A tyrosine on a strand, flanked by helices and loops rich in isoleucine, lysine and arginine, marks the binding site on this Mov34/MPN/PAD-1 family protein from Clostridium. The binder is a helical, 92-residue minibinder. All structures are computed, and every outcome is a prediction drawn from them, not a measurement.

Target sequence: MSITIDLENKKIKIEDSVINLMNSYKQVHEEDCEAGGILIGRENIDTGNVIIEYATEPCKKDKRERNYFHRKDKKHIEVYNNLYKKHNSIYAYIGEWHTHPEDYPTYSYIDINNWRRITRINSDKKKIYYHVIVGNKDLRIWEYNVKQIKRVY

Starting binder sequence: QDEEDEELEEMMEAFMEDMEQELDRLEELYGESLDDDTRERLRRMVENAQRRVQAQYSFDDYDLSEQEEVIAEIFAEVLEDLREVAEEKLAQ

A model of the two together, with the target as the first chain:
Amino acid sequence: MSITIDLENKKIKIEDSVINLMNSYKQVHEEDCEAGGILIGRENIDTGNVIIEYATEPCKKDKRERNYFHRKDKKHIEVYNNLYKKHNSIYAYIGEWHTHPEDYPTYSYIDINNWRRITRINSDKKKIYYHVIVGNKDLRIWEYNVKQIKRVY
Amino acid sequence: QDEEDEELEEMMEAFMEDMEQELDRLEELYGESLDDDTRERLRRMVENAQRRVQAQYSFDDYDLSEQEEVIAEIFAEVLEDLREVAEEKLAQ
Repeated sequence: MSITIDLENKKIKIEDSVINLMNSYKQVHEEDCEAGGILIGRENIDTGNVIIEYATEPCKKDKRERNYFHRKDKKHIEVYNNLYKKHNSIYAYIGEWHTHPEDYPTYSYIDINNWRRITRINSDKKKIYYHVIVGNKDLRIWEYNVKQIKRVY
Repeated sequence: QDEEDEELEEMMEAFMEDMEQELDRLEELYGESLDDDTRERLRRMVENAQRRVQAQYSFDDYDLSEQEEVIAEIFAEVLEDLREVAEEKLAQ
């Protein structure tokens, strides 16, 4: 099932193919490492509506541990660049996703620090990014910018 | 890290201003030939330039000069593409 989030002034949609991809990496076994990647989609600049249509998957050079994922493989960027060029520049970096081994996930201090780093170089400090964390029984979504973190799903 | 992030922030602001100025110049030169779809595409290309940088910047890379080179390359590519899109419409 796709996810549609109705916020006061905008709508956020995540396509079912993206949700299925992320859920396929759930850490259901003790040996499973965290997985993650970037979220790619379309944003209406005037309304803020977002459709997340693609996610990248863990790649060989990524650092993956039971409780840690670090995106290091440039293939994530190559996938995004190919989609961008193929589709007349309509696709954008929307944010990131990763898994947690617990049932009901929440962000860590490491996640907060990474989100702060990503948002600091924006020319528009109000620009919103999205982060999905996939637990074994729940999937949660946050909006963030340089000042605020807000759970939206 | 904070000082390097501030240098990248200043660089991003300068390039985004340059891109907005380029959009203004292209509108002045070619505006009678541009349709609304083309204007939308040009604006989207400028906004996506920043997003392309942020996708790259989220990469764990502490070498400031390498990041500055990638940012400059992205914006140079966008600048050339903006001109090509606008000039192609003039020829029609």

Each step applies substitutions to the running best, initially the starting binder, and is compared with it.

## Step 1: M45Y/V53E

With M45Y/V53E, predicted affinity falls sharply. In the binder's second helix, Met45 grazes target Tyr84 and Ser89, and Val53 grazes target Ile121. The variant cannot be placed reliably. A bulky ring or a charge beside isoleucine could be responsible, and neither is kept.

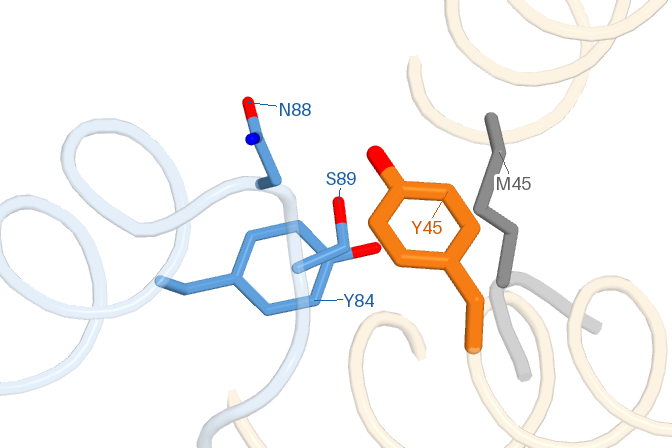
M45Y, overlaid on the earlier pose near target Tyr84, Asn88 and Ser89, with the old side chain gray, the new one orange and target residues blue. Here and below, any dashes link polar atoms that lie close in one sampled model; the text goes by what most predictions agree on, which may be fewer bonds.

## Step 2: M12K/E77D

Model output for M12K/E77D shows severely impaired binding. Binder Met12 (first helix) lightly touches target Ile121, and binder Glu77 (third helix) lightly touches target Lys85. No dependable pose emerges. Lysine may suit the nonpolar neighbor poorly, or aspartate may destabilize its helix. The pair is dropped.

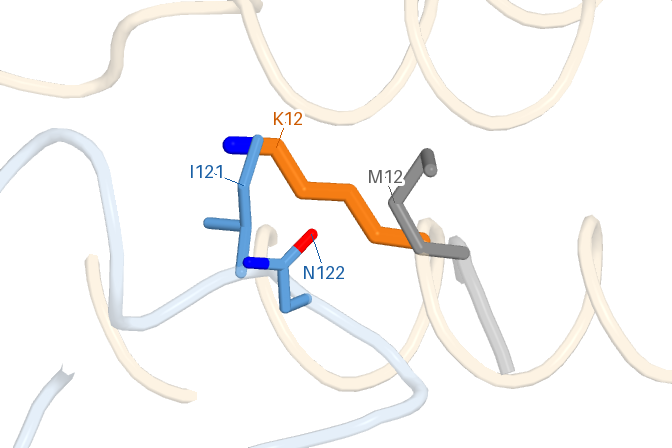
M12K, overlaid on the earlier pose near target Ile121 and Asn122.

## Step 3: Q1E/L8T

After Q1E/L8T, predicted affinity is lower. The binder's terminal Gln1 brushes target Arg117, and its first-helix Leu8 brushes target Ile121. Threonine offers less nonpolar surface and favors helices less than leucine, but the variant's position is too uncertain to test that explanation. Neither change is retained.

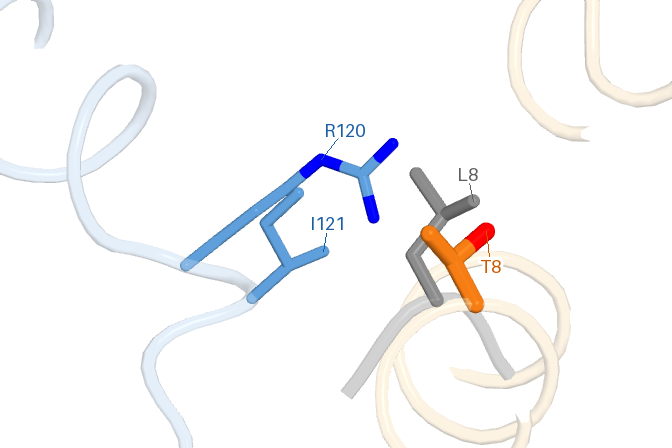
L8T beside target Arg120 and Ile121.

## Step 4: V53E/Q56M

Owing to V53E/Q56M, the modeled complex weakens greatly and loses its defined pose. Both positions are in the binder's second helix, Val53 at the edge of target Ile121 and Gln56 at the edge of target Ile77. V53E also appears in step 1, which casts suspicion on a charge here without isolating it. The running best stands.

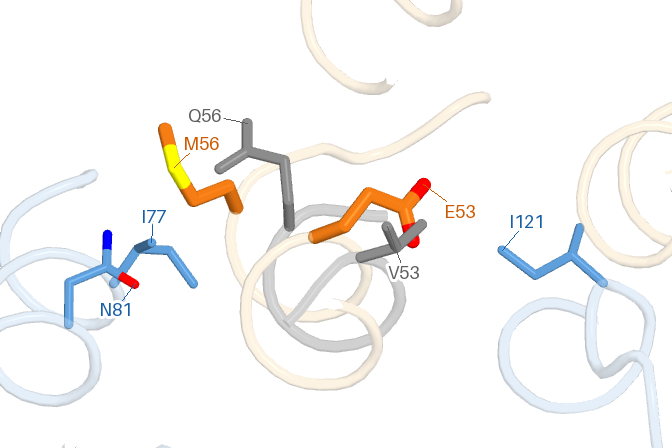
Q56M and V53E, overlaid on the earlier pose near target Ile77, Asn81 and Ile121.

## Step 5: D61N

Our model estimates that D61N diminishes binding. Binder Asp61, in the loop after the second helix, has no persistent target contact, and the variant docks ambiguously. Contacts do not explain the loss, although removing a negative charge may lessen attraction to this basic site. Aspartate stays.

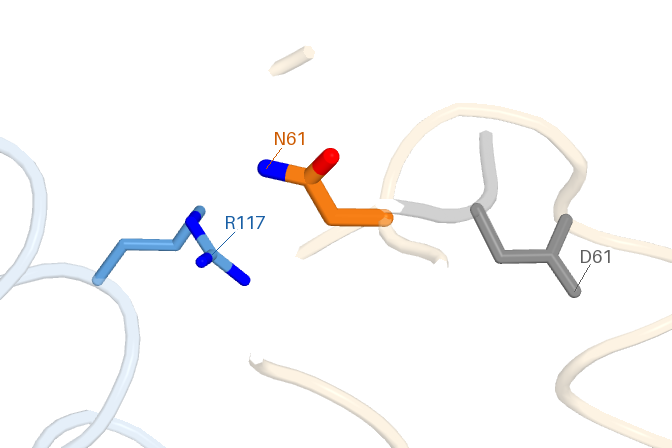
D61N near target Arg117.

## Step 6: Q54Y/F59R

Predicted affinity following Q54Y/F59R decreases steeply, with no reliable pose. Binder Gln54, in the second helix, lies against target Tyr93 and Tyr129 and hydrogen bonds to target Asn122. Binder Phe59, in the following loop, rests on target Lys72. Tyrosine could crowd the first site and arginine could be repelled at the second. Both are discarded.

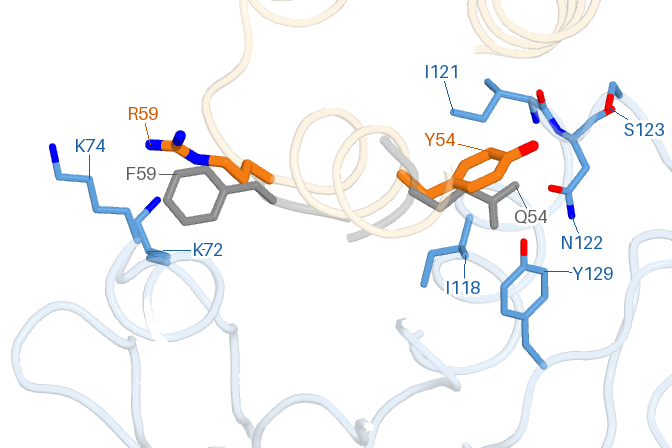
Q54Y and F59R, overlaid on the earlier pose among target Lys72, Lys74, Asn122 and Tyr129.

## Step 7: E13S/N48Q

With E13S/N48Q, computed affinity falls markedly. Binder Glu13 (first helix) skims target Ser123, while binder Asn48 (second helix) hydrogen bonds to the backbone of target Ser89. The longer glutamine may misplace that amide, but the variant has no trustworthy pose and serine could also contribute. Neither carries forward.

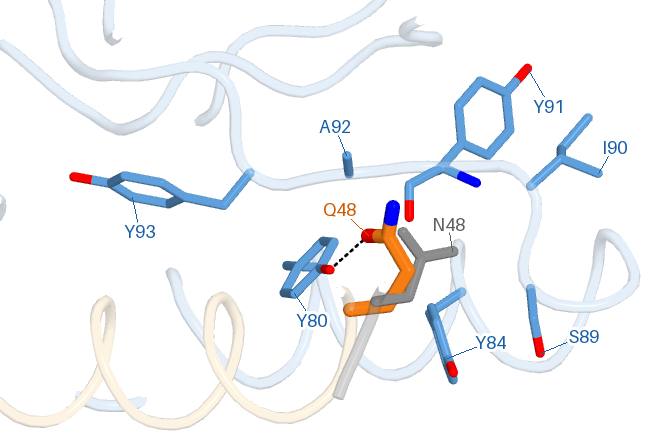
N48Q near target Tyr84, Ser89, Ile90 and Ala92.

## Step 8: S58A

Model output for S58A indicates greatly impaired binding. Binder Ser58, at the end of the second helix, hydrogen bonds to target Arg71 and Glu96 and contacts target Ile118. Alanine lacks only the hydroxyl, yet the pose becomes uncertain, suggesting that this small polar group anchors the helix end. Serine is kept.

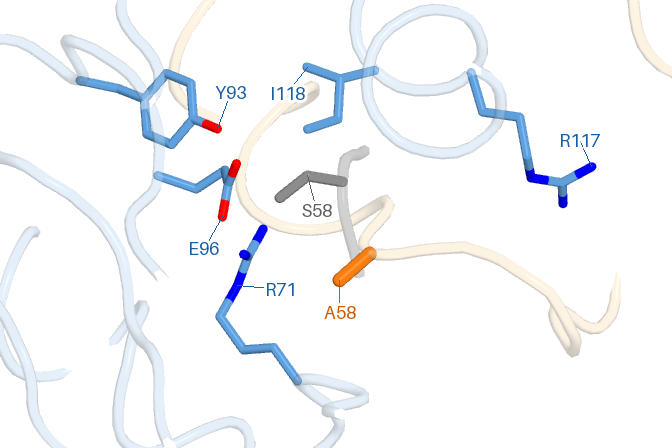
S58A among target Arg71, Glu96 and Ile118.

## Step 9: R43E

After R43E, expected affinity is much lower and the binder's placement is unresolved. Binder Arg43, in the second helix, has no stable target contact to lose, although glutamate might be repelled by nearby target Asp46. Since every variant so far loses its pose, the starting complex may simply be marginal. It remains the running best.

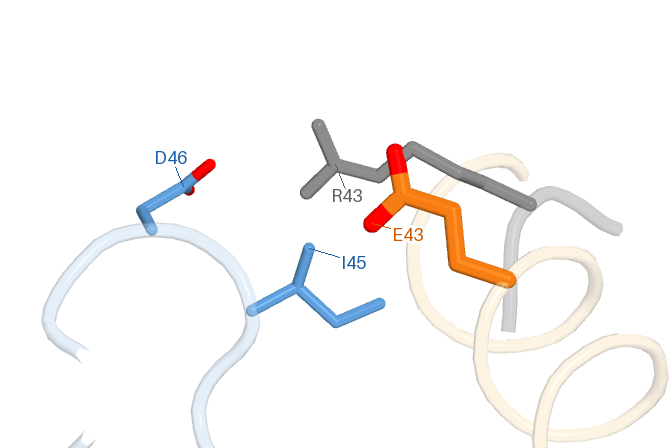
R43E, overlaid on the earlier pose near target Ile45 and Asp46.

## Step 10: D2H/E47H

Owing to D2H/E47H, the predicted complex strengthens. In the binder's first helix, Asp2 forms a salt bridge with target Arg120, whereas His2 makes no lasting contact. In its second helix, Glu47 only rests against target Ile45. His47 keeps that contact, leans on target Glu43 and hydrogen bonds to target Glu43 and Lys127.

Histidine can both donate and accept hydrogen bonds, and it removes a negative charge beside a target acid. This plausibly outweighs the lost salt bridge, though neither substitution is tested alone. Both enter the running best.

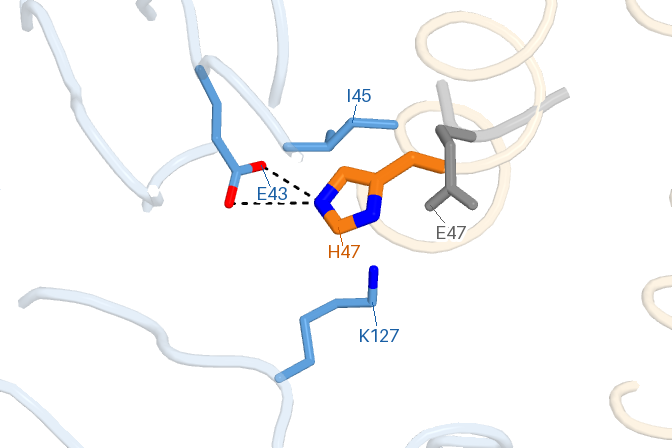
E47H beside target Glu43, Ile45 and Lys127.

## Step 11: E9K/F59V

Our model estimates that E9K/F59V boosts binding. In the binder's first helix, Glu9 only skirts target Arg120, Ile121 and Lys125, while Lys9 settles against target Ile121, presumably through its hydrocarbon stem. In the binder loop, Phe59, by now resting on target Arg71, gives way to a valine contacting target Lys72 and Ile77.

A compact nonpolar group may fit this spot better than a ring. Nearby, binder Ala55 gains contact with target Tyr80 and binder Tyr57 with target Ile118, while some other contacts lapse. The pair is carried forward, with individual contributions unresolved.

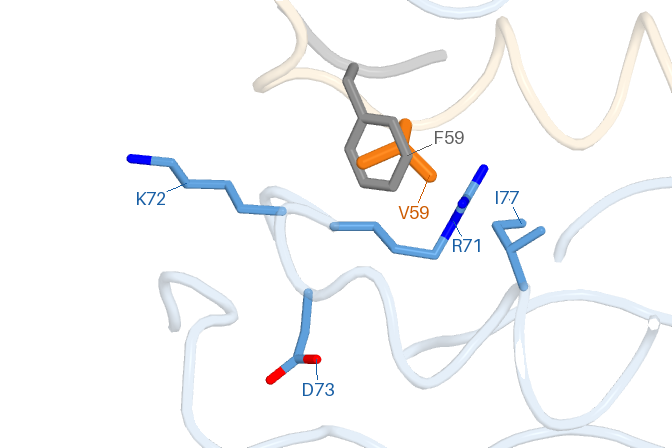
F59V among target Arg71, Lys72 and Ile77.

## Step 12: D60G

Predicted affinity following D60G increases. Binder Asp60, in the loop, hydrogen bonds to target His70 and forms a salt bridge with target Arg117. Gly60 only grazes these residues and target Arg71, so direct contacts do not account for the gain. Glycine's flexibility may let the loop sit more comfortably, and elsewhere binder Asn48 gains a hydrogen bond to the backbone of target Ile90. D60G is adopted.

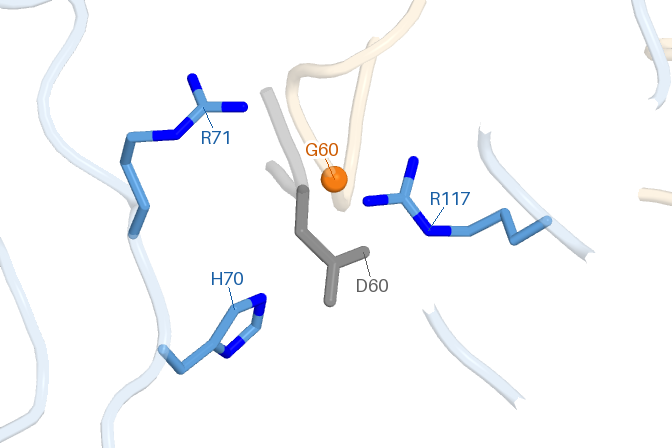
D60G near target His70, Arg71 and Arg117.

## Step 13: G60D/E66Q

With G60D/E66Q, predicted affinity falls heavily, and no pose is well supported. G60D reverses the preceding gain in the binder loop, while E66Q removes the third-helix charge that pairs with target Lys74. The step 11 design docks with Asp60 and differs from this variant only at position 66, so the lost salt bridge probably matters too. The running best is unchanged.

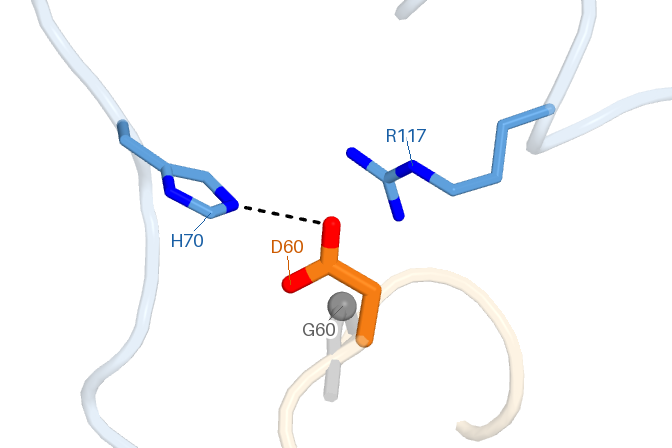
G60D near target His70 and Arg117.

## Step 14: Q54A

Model output for Q54A shows impaired binding. Binder Ala54 still touches target Tyr93 and Tyr129 but cannot make glutamine's hydrogen bond to target Asn122. New contacts elsewhere, including binder Leu8 with target Ile121, evidently do not compensate. The position appears to need a polar tip as well as packing, and glutamine remains.

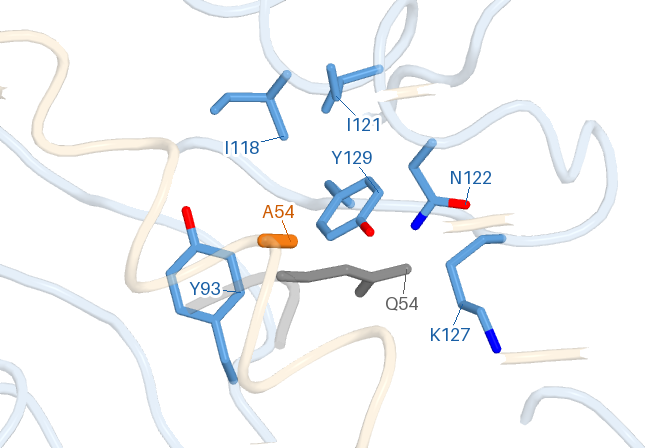
Q54A among target Tyr93, Asn122 and Tyr129.

## Step 15: E77S

After E77S, modeled affinity is far lower. Binder Glu77 only just reaches target Lys85, and Ser77 has no consistent partner. So faint a contact hardly explains the drop. Long-range attraction or the stability of the third helix may be involved, and the latter would also fit aspartate in step 2. Glutamate is retained.

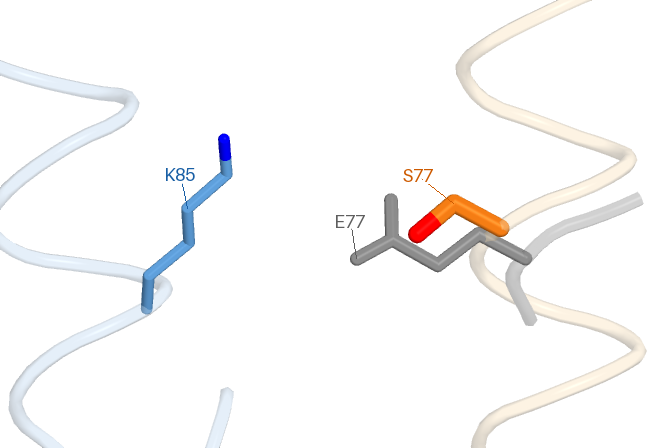
E77S near target Lys85.

## Step 16: Q50E/Y57I

Owing to Q50E/Y57I, the computed complex strengthens. In the binder's second helix, Gln50 hydrogen bonds to target Lys127. Glu50 turns this into a salt bridge, lies along target Asn122 and Ser123, and hydrogen bonds to both the side chain and backbone of Ser123. A carboxylate seems well matched to this loop's donors and positive charge.

Binder Tyr57 contacts target Ile118 and Ile121. The smaller Ile57 keeps the Ile118 contact and forms a hydrogen bond from its backbone to target Arg117. Although binder Asn48 loses its hydrogen bonds to the target backbone, the pair joins the running best, with credit undivided.

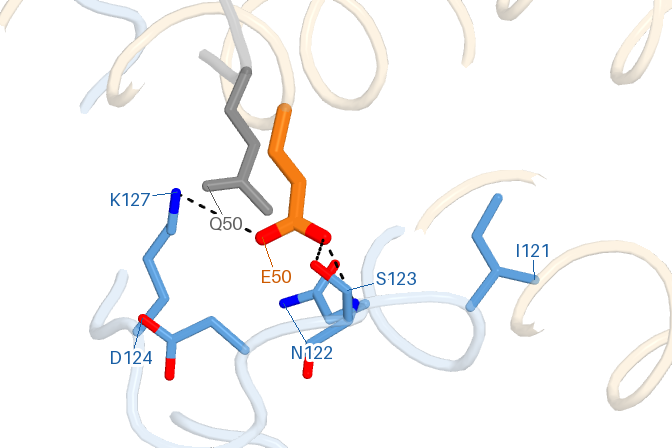
Q50E beside target Asn122, Ser123 and Lys127.

## Step 17: N48Q/D61N

Our model estimates that N48Q/D61N greatly diminishes binding, and the binder shifts on the target. Binder Asn48 skims target Glu43, Ser89, Tyr91 and Ala92, whereas Gln48 skims target Tyr84 and Ser89. Binder Asp61 by now hydrogen bonds to target His70, while Asn61 instead bonds to the backbone of target Arg71 and touches target Lys72.

Fresh hydrogen bonds to target Asn81 apparently do not offset the rearrangement. The result agrees with steps 5 and 7 without separating the substitutions, and neither is kept.

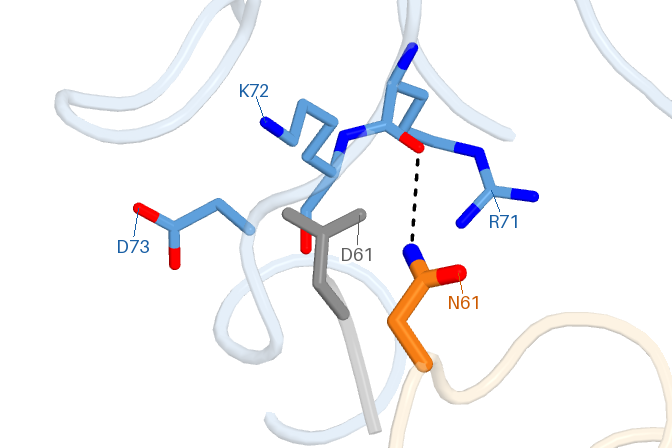
D61N near target Arg71, Lys72 and Asp73, with the old binder overlaid on the new pose.

## Step 18: D81E

Predicted affinity following D81E is roughly maintained. Binder Asp81, in the third helix, has no regular target partner, and the longer Glu81 merely brushes target Tyr84. Preserving the charge at a peripheral position seems to change little, and the substitution is not adopted.

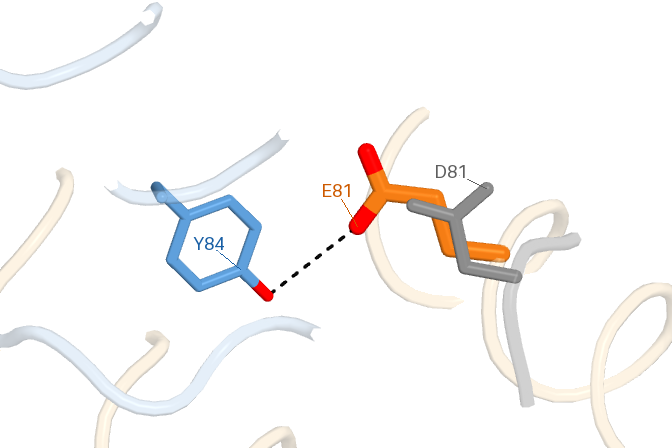
D81E near target Tyr84.

## What the predictions favor

The best design comes from step 16 and carries D2H/E9K/E47H/Q50E/Y57I/F59V/D60G. It has a well-defined modeled interface and is predicted to bind far better than the start.

Final binder sequence: QHEEDEELKEMMEAFMEDMEQELDRLEELYGESLDDDTRERLRRMVHNAERRVQAQISVGDYDLSEQEEVIAEIFAEVLEDLREVAEEKLAQ

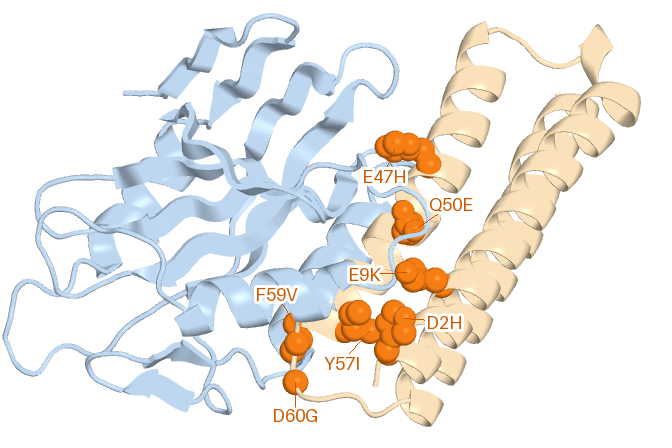
The whole final complex, with the target pale blue, the binder pale orange and side chains that differ from the start as orange spheres.

The binder's second helix carries most of the interface. The predictions favor histidine at position 47 between target Glu43 and Lys127, and glutamate at 50 against target Ser123 and Lys127, although each arrived with a second substitution. They also favor Gln54 reaching target Asn122 and the Ser58 hydroxyl near target Arg71. Binder Arg51, Arg52 and Ala55, never varied, cover target Tyr93, Tyr84 and Tyr80, and binder Arg43 ends up paired with target Asp46.

At the helix end and in the following loop, the preferred design has branched nonpolar residues at 57 and 59, against target Ile118 and Ile77 respectively, then a flexible Gly60 and an acidic Asp61. In the first helix, binder Leu8 and Lys9 cover target Ile121.

The predictions argue against trimming binder positions 54 or 58 to alanine, reversing the charge at 43, and neutralizing the acids at 61, 66 or 77. Glutamine at 48 and glutamate at 53 are also suspect, though tested only in pairs. Salt bridges are not all worth preserving, since those at binder positions 2 and 60 are given up in steps that improve predicted binding.